The target was the PRC barrel domain of ribosome maturation factor RimM from Nitrosospira multiformis.

Target sequence: EEGYYWSDLIGLAVINLQGEVLGKVAGLLETGANDVLQVQNPEETERLIPFIDQVIIKVDLAAGRITVDWGLDY

Starting nanobody, numbered sequentially along the chain: QLQLVESGGGLVQAGGSLRLSCTASGSYHSAGWFRQGPGKEREFVAYIFLRYDATYYADSVKGRFTISRDNAKNTLYLQMNSLKSEDTAVYYCAAASTGSGRLSVWGKGTRVTVSS

This is the structural model for those sequences.
């Protein structure tokens, strides 16, 4: 949407507004539109984070990270 | 602590319909349905994020399956219409009990068999 392909998101660090690292993008759910990030950290259980304007603050391919409004114990 | 119990699976002819239910023992922030067919990896079917009232469907089920919720019964539904043999699988309900989105709670599954 903003000059990137969905495949470019794989491997990006996902960091919240508090500076906490939530994991890295391991994939996207196969919704046909790929609107849900699968975010994985050292634990085996994936996090599902919706790729919507209310949640996604910035996608920074050069820095290798996505900034999200999302909590660890929210 | 949070427990999910699926029901509603069974044998159905192709073209038929089934409604799956998933009753939760407590609250959650997001939940959905996944399935695992014979010899296949578990795959996403449908998901809902309650805070944003956002629903998502796998491309293979769009237009045929509908996820919905009855808040009074704390029950998640999957209405499955126009069933195909490819929909044969064990269907699992899964939920993120916290707002972090971690899919930490899974039901034991309910079997759906679509015969031709």
């Amino acid at each position: 949407e903003e000059g990137y392909y969905w495949s470019d998101l794989i491997g990006l660090a996902v960091i919240n507004l508090q500076g906490e690292v939530l994991g890295k993008v391991a994939g996207l759910l196969e919704t046909g539109a790929n609107d849900v990030l699968q975010v994985q950290n050292p634990e085996e259980t994936e996090r599902l984070i919706p790729f919507i304007d209310q949640v996604i603050i910035k996608v920074d391919l050069a820095a290798g990270r996505i900034t999200v409004d999302w909590g660890l114990d929210y | 602590q949070l427990q999910l119990v699926e029901s509603g699976g069974g044998l159905v002819q192709a073209g038929g319909s089934l409604r799956l239910s998933c009753t939760a023992s407590g609250s959650y922030h997001s939940a959905g349905w996944f399935r695992q067919g014979p010899g296949k990896e578990r795959e996403f079917v449908a998901y809902i994020f309650l805070r944003y009232d956002a629903t998502y469907y796998a491309d293979s089920v769009k237009g045929r399956f509908t996820i919905s919720r009855d808040n009074a019964k704390n029950t998640l539904y999957l209405q499955m219409n126009s069933l195909k043999s490819e929909d044969t699988a064990v269907y699992y309900c899964a939920a993120a009990s916290t707002g972090s989105g971690r899919l930490s709670v899974w039901g034991k599954g309910t079997r759906v068999t679509v015969s031709s």

All the structures and binding effects that follow came from computation, not measurement.

## Positions 100 and 101

The first variant made two swaps in the binder, S to A at position 100 and G to Y at position 101. S100 had hydrogen-bonded to the target's R47, W70 and L72, while G101 paired backbone to backbone with target L48. The variant ranked lower than the starting design, which remained the template. No reliable binding pose emerged, and this variant alone could not separate the two effects.

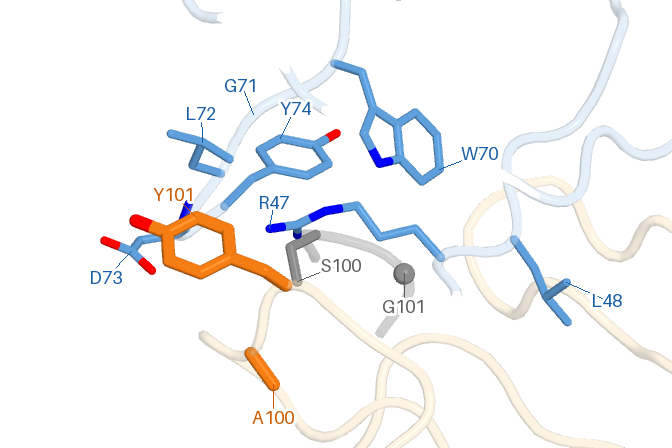
S to A at position 100 and G to Y at position 101, overlaid on the template pose near target R47, L48 and W70, with old side chains gray, new ones orange and target residues blue. Throughout, dashed lines are the polar contacts of just the one model drawn; the text goes by what most predictions agree on, which may be fewer bonds.

## Position 52

Next came Y to G at position 52, where the tyrosine had rested against the target's P50, I52, Q54 and V55. This swap was computed to be unfavorable. The binder's placement became uncertain, plausibly because glycine left nothing to cover that largely nonpolar patch.

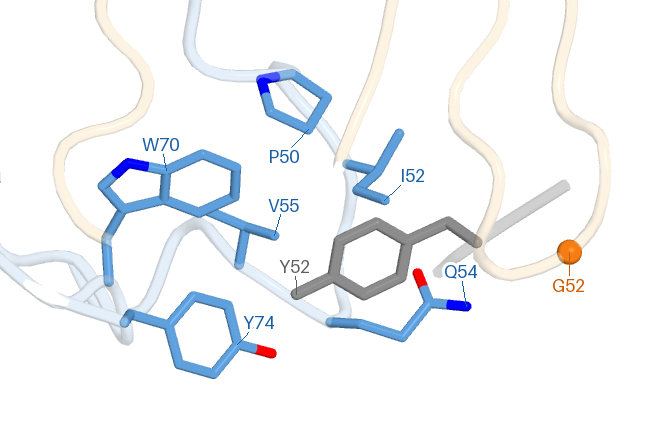
Y to G at position 52, overlaid on the template pose beside target P50, I52, Q54 and V55.

## Position 29

The swap of H to M at position 29 replaced a histidine that only grazed target Y74. It ranked lower, with no dependable pose. So faint a contact did little to explain the result.

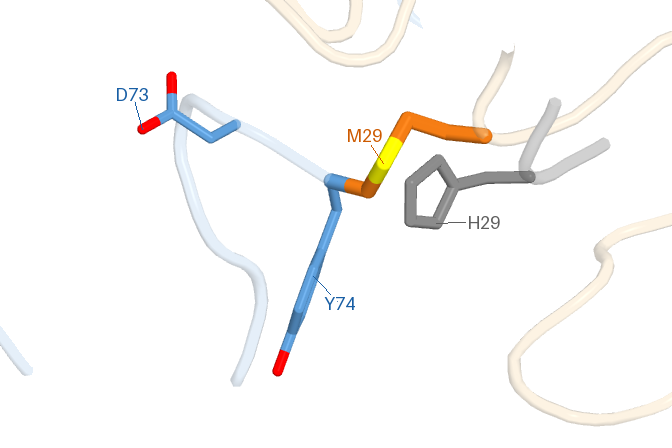
H to M at position 29, near target D73 and Y74.

## Position 99

The binder's G99 lay just within reach of target W70, G71 and Y74. Changing G to M at position 99 was expected to reduce affinity. The complex could not be modelled with confidence, but the loop may have needed glycine's small size or backbone freedom.

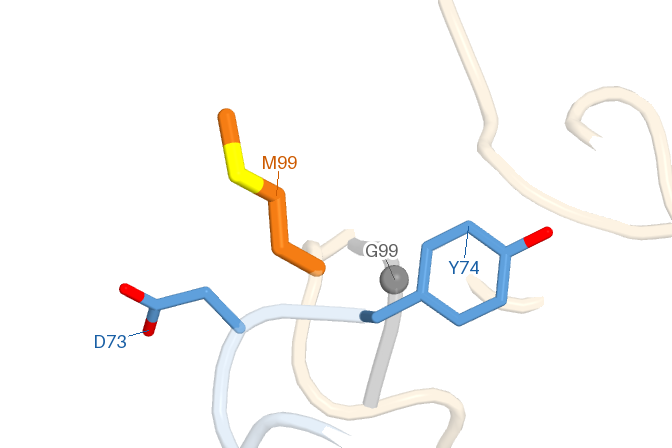
G to M at position 99, near target D73 and Y74.

## Positions 51 and 99

Two aromatic rings went in together, R to F at position 51 and G to F at position 99. Both old residues had brushed target Y74, and the glycine also skimmed W70 and G71. The pair ranked lower and gave no trustworthy pose. Losing the glycine might have been enough, although the arginine's share remained unknown.

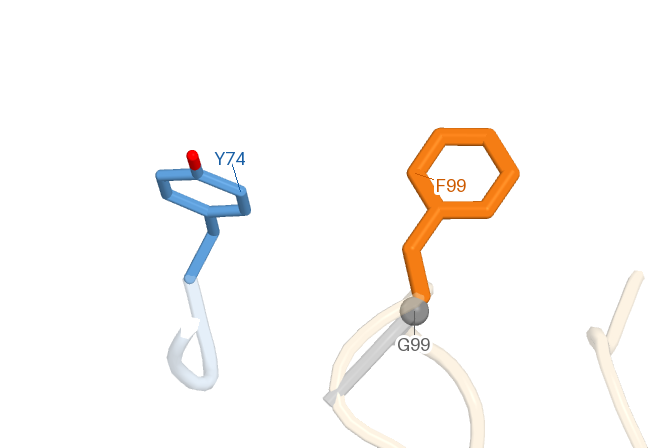
G to F at position 99, beside target Y74.

## Position 101

Here G to Y at position 101 was made alone, at the residue whose backbone bonded to target L48. The computed effect was unfavorable, and the binding geometry was unresolved. The tyrosine was thus a liability even with the binder's S100 intact, perhaps because a ring could not fit where the two backbones met.

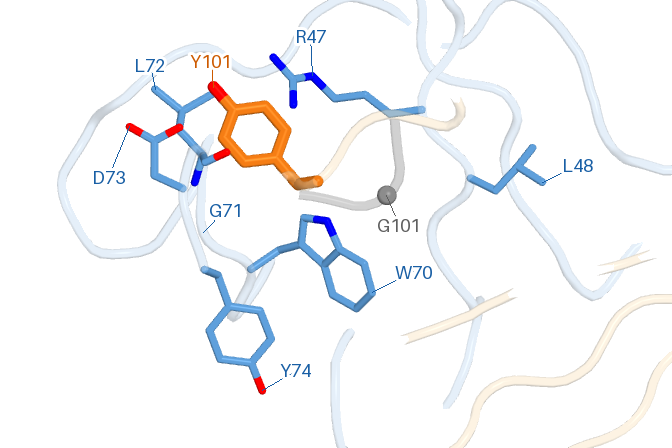
G to Y at position 101, overlaid on the template pose near target R47, L48 and W70.

## Positions 101 and 103

This variant combined G to M at position 101 with L to D at position 103. The glycine's backbone had bonded to target L48, while the leucine packed against that same residue and shared a backbone hydrogen bond with target E46. Together, the swaps were expected to reduce affinity. No clear pose was found. Crowding at 101, a charge beside a hydrophobic side chain, or both could have been responsible.

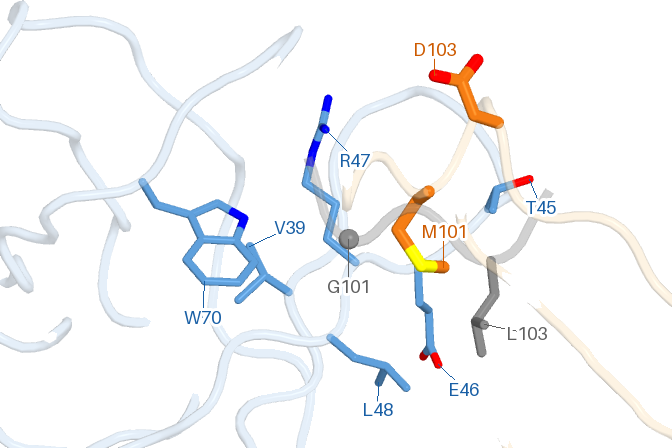
G to M at position 101 and L to D at position 103, overlaid on the template pose along target E46, R47 and L48.

## Position 49

The binder's F49 sat among the target's V36, L48, P50 and W70, and F to Y at position 49 added just a hydroxyl. The variant ranked lower and could not be placed reliably. A buried hydroxyl needs a hydrogen-bond partner, and this nonpolar cluster probably offered none.

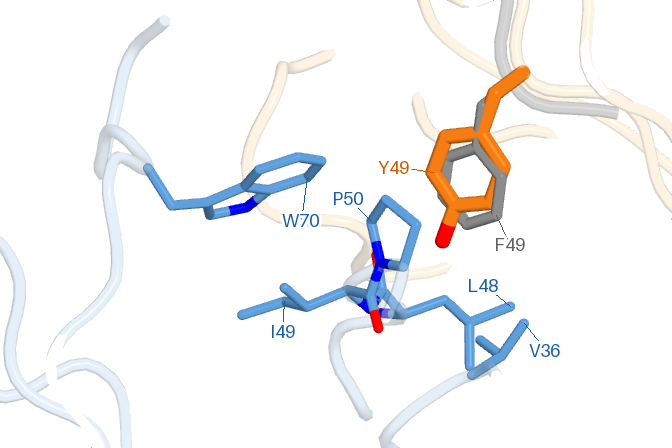
F to Y at position 49, overlaid on the template pose among target V36, L48, P50 and W70.

## Position 56

With Y to I at position 56, a branched side chain replaced a ring that had lain against target T31, D35 and V36. This was computed to be unfavorable, and the pose was left in doubt. Isoleucine may have lacked the reach and flat face to cover that surface.

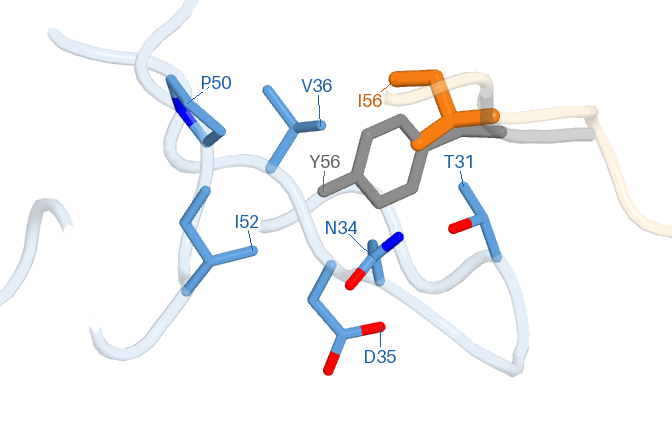
Y to I at position 56, near target T31, D35 and V36.

## Position 49 again

Swapping F to V at position 49 put a smaller hydrophobic residue where the ring had met target V36, L48, P50 and W70. Affinity was expected to fall. There was no convincing pose to inspect, but the result suggested that being nonpolar was not enough without the bulk to fill the site.

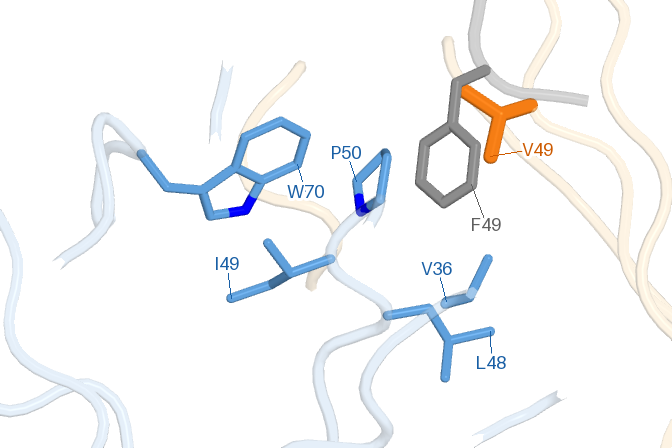
F to V at position 49, among target V36, L48, P50 and W70.

## Position 99 again

Then came G to Y at position 99, the glycine lightly touching target W70, G71 and Y74. It ranked below the template, still the starting design, and yielded no settled pose. As with methionine and phenylalanine, a large side chain seemed a poor fit for this part of the loop.

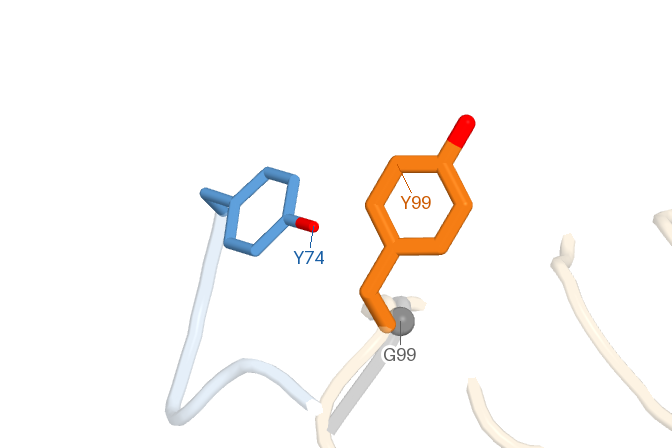
G to Y at position 99, beside target Y74.

## Position 97

The swap of S to P at position 97 changed a residue with no consistent target contact. This variant ranked far higher and became the template.

The proline made no lasting contact either, but the interface shifted elsewhere. The binder's H29 now packed against target Y74, and its R102 leaned on target E44 and hydrogen-bonded to the backbone of T45. Meanwhile, binder Y52 lost contact with target P50, and binder S100 gave up its bonds to target R47 and W70. Proline restricts the backbone, so it may have held the loop in a shape suited to binding, outweighing those losses.

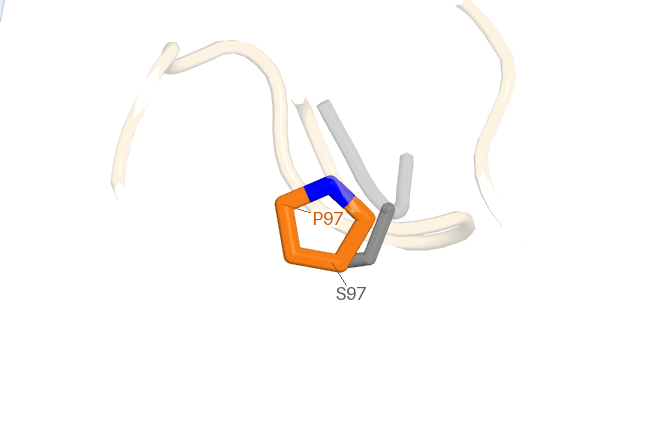
S to P at position 97, with no target residue close enough to show.

## Position 98

Next door, T to I at position 98 altered another residue without a steady partner on the target. It was expected to enhance affinity and was carried forward with the proline. The isoleucine only grazed target D73, but the binder's G99 gained a backbone-to-backbone hydrogen bond with that residue. The benefit probably came more from positioning the loop than from direct packing.

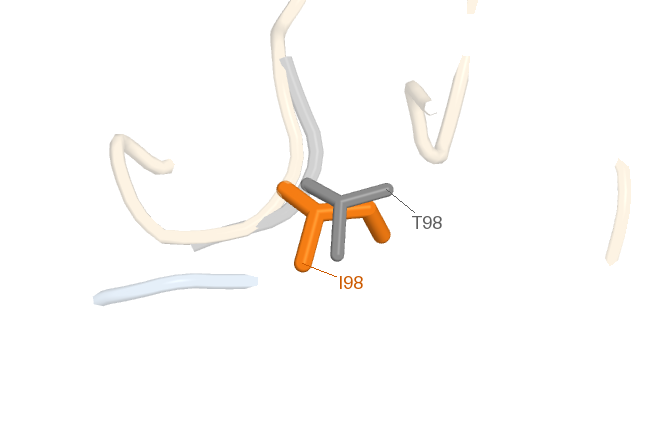
T to I at position 98, with no target residue near enough to be drawn.

## Positions 49 and 98

This variant paired F to L at position 49 with I to G at position 98. The phenylalanine had nestled against target V36, L48, I49, P50 and W70, and the isoleucine had brushed target D73. The combination was computed to be strongly unfavorable, with no credible pose. It may have both underfilled the hydrophobic site and loosened the loop, though neither swap was tested alone.

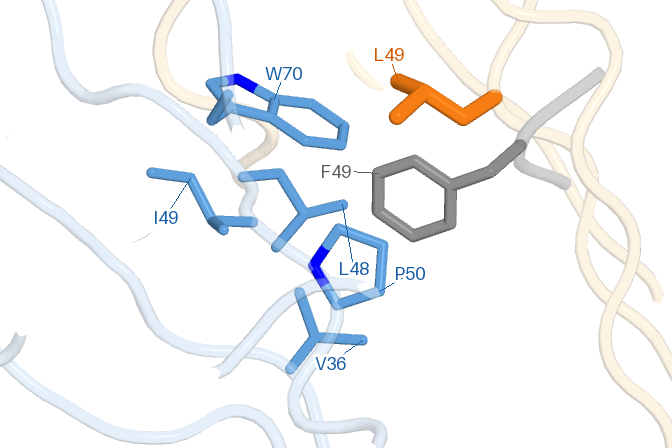
F to L at position 49, among target V36, L48, I49, P50 and W70.

## Histidine at position 49

Changing F to H at position 49 offered a different ring to the same target cluster of V36, L48, I49, P50 and W70. The variant ranked far lower, and its placement was uncertain. Histidine is smaller and more polar than phenylalanine, so it likely matched those hydrophobic surroundings poorly.

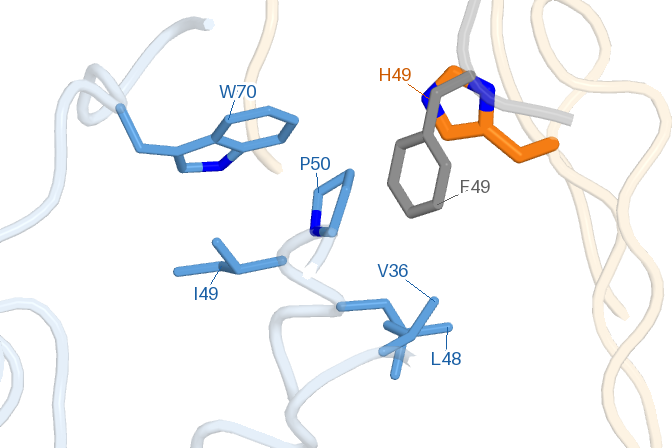
F to H at position 49, among target V36, L48, I49, P50 and W70.

## Positions 51 and 102

Two arginines changed at once, R to K at position 51 and R to E at position 102. R51 had packed against target Y74. R102 had formed a salt bridge with target E44 and a hydrogen bond to the backbone of T45, while lying against the target's like-charged R47. The variant was expected to reduce affinity.

K51 kept only a glancing contact with target Y74. E102 hydrogen-bonded to target N41 and T45 and still touched R47, but the salt bridge was gone. Elsewhere, binder D59 gained a backbone bond to target E30, while binder Y52 lost target Q54 and binder G99 lost its bond to target D73. Removing the repulsion apparently did not repay these losses, though neither swap could be singled out.

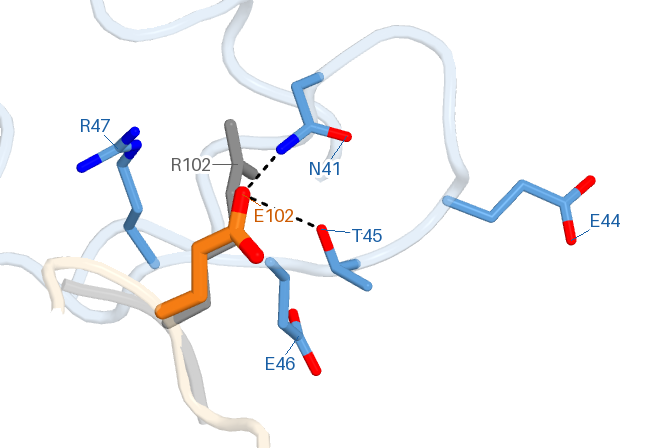
R to E at position 102, near target N41, E44, T45 and R47.

## Positions 56 and 100

The next pair was Y to F at position 56 and S to D at position 100. The tyrosine had covered target T31, D35, V36 and P50, while the serine by now only skimmed target R47, L72 and D73. This variant ranked higher, and both swaps entered the template.

F56 retained the tyrosine's contacts except T31, and D100 touched the same residues as the serine, just as lightly. Binder R102 lost its packing against target E44 and its bond to the T45 backbone. These contacts did not explain the gain. Shedding a partly buried hydroxyl or placing a negative charge near target R47 might have helped, but neither was isolated.

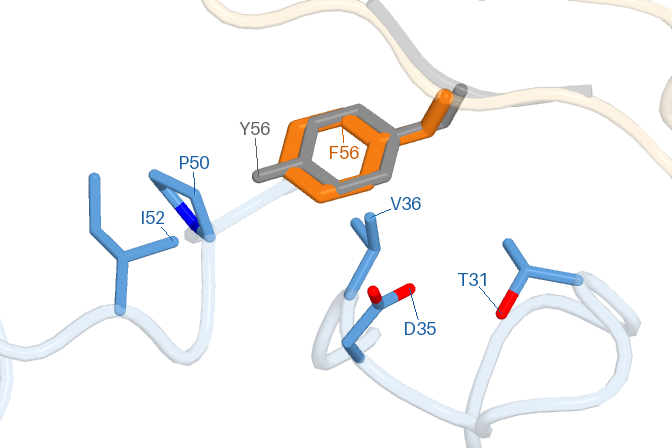
Y to F at position 56, near target T31, D35, V36 and P50.

## Position 103

The swap of L to I at position 103 moved a side-chain branch in the residue that packed against target L48 and paired with the backbone of E46. It was computed to be highly unfavorable. Both contacts survived, and binder R51 even gained a hydrogen bond to target Y74, so the contacts left the drop unexplained. Branching closer to the backbone may have strained the local fit.

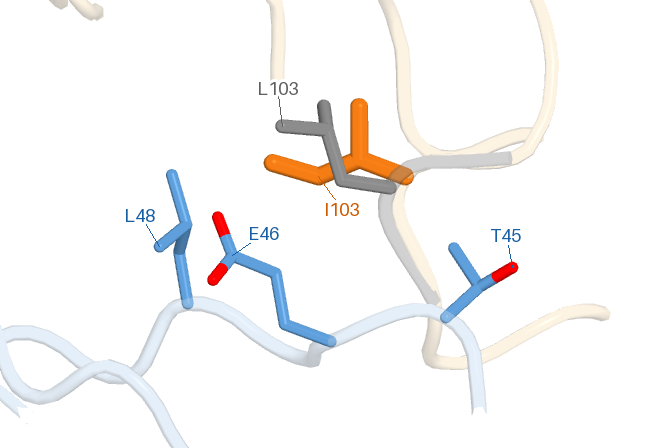
L to I at position 103, beside target T45, E46 and L48.

## Position 101 again

In this template, the binder's G101 made only faint contact with target R47, L72 and D73. With G to K at position 101, the design ranked far lower. The lysine packed against target W70 and D73, and binder Y52 also reached W70, but binder R102 lost its salt bridge to target E44. Making room for a side chain probably disturbed the loop, in keeping with the earlier swaps here.

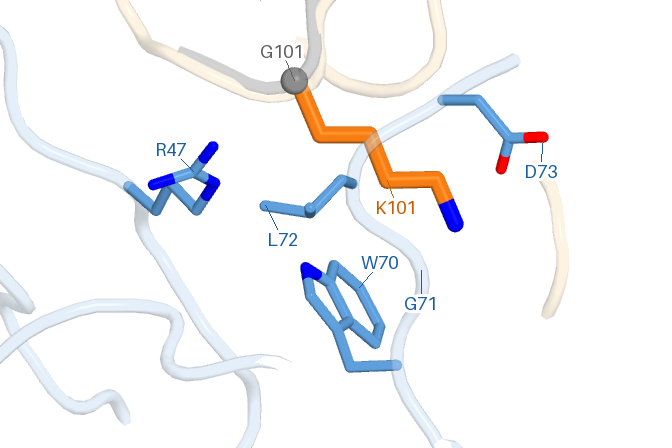
G to K at position 101, near target R47, W70 and D73.

## What the predictions favored

The best design overall ranked far higher than the start. It carried Y to F at position 56, S to P at position 97, T to I at position 98 and S to D at position 100, and its interface was predicted with confidence.

Final sequence: QLQLVESGGGLVQAGGSLRLSCTASGSYHSAGWFRQGPGKEREFVAYIFLRYDATFYADSVKGRFTISRDNAKNTLYLQMNSLKSEDTAVYYCAAAPIGDGRLSVWGKGTRVTVSS

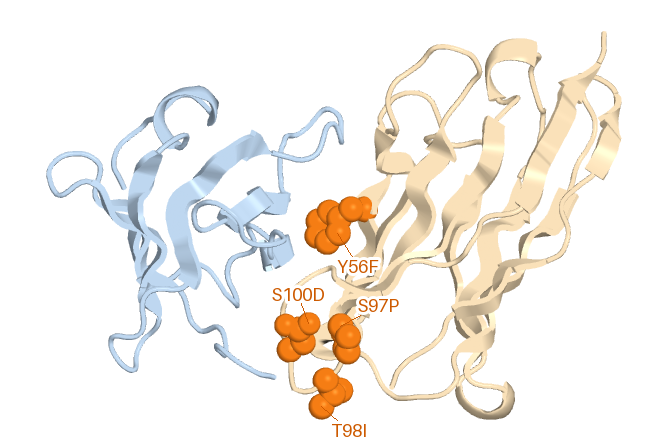
The whole final complex, with the target pale blue, the binder pale orange and the side chains that differ from the start as orange spheres.

So what did this target want? The predictions favored aromatic side chains over its hydrophobic strands. The binder's F49 covered target V36, L48, I49, P50 and W70, and every variant with a smaller or more polar residue there ranked lower. Around it, binder Y47 met target L48, binder Y52 covered target I52, Q54 and V55, and a ring at binder position 56 lay on target D35, V36 and P50. The binder's F44, D59 and K62 engaged the target loop from L29 to G32, although they were never varied.

In the binder's long loop, the predictions favored proline at 97 and isoleucine at 98, apparently for shape, and glycine at 99 and 101. Aspartate at 100 was supported only in combination with F56. Arginine at 102 supplied the salt bridge to target E44, and leucine at 103 joined backbone pairing with target E46 to packing on L48.

The changes to avoid, by these predictions, were bulky replacements for the two glycines, loss of the rings at binder positions 29, 49, 52 or 56, and even the modest move to isoleucine at 103. Reversing the charge at 102 also looked unhelpful, though it was seen only alongside another swap.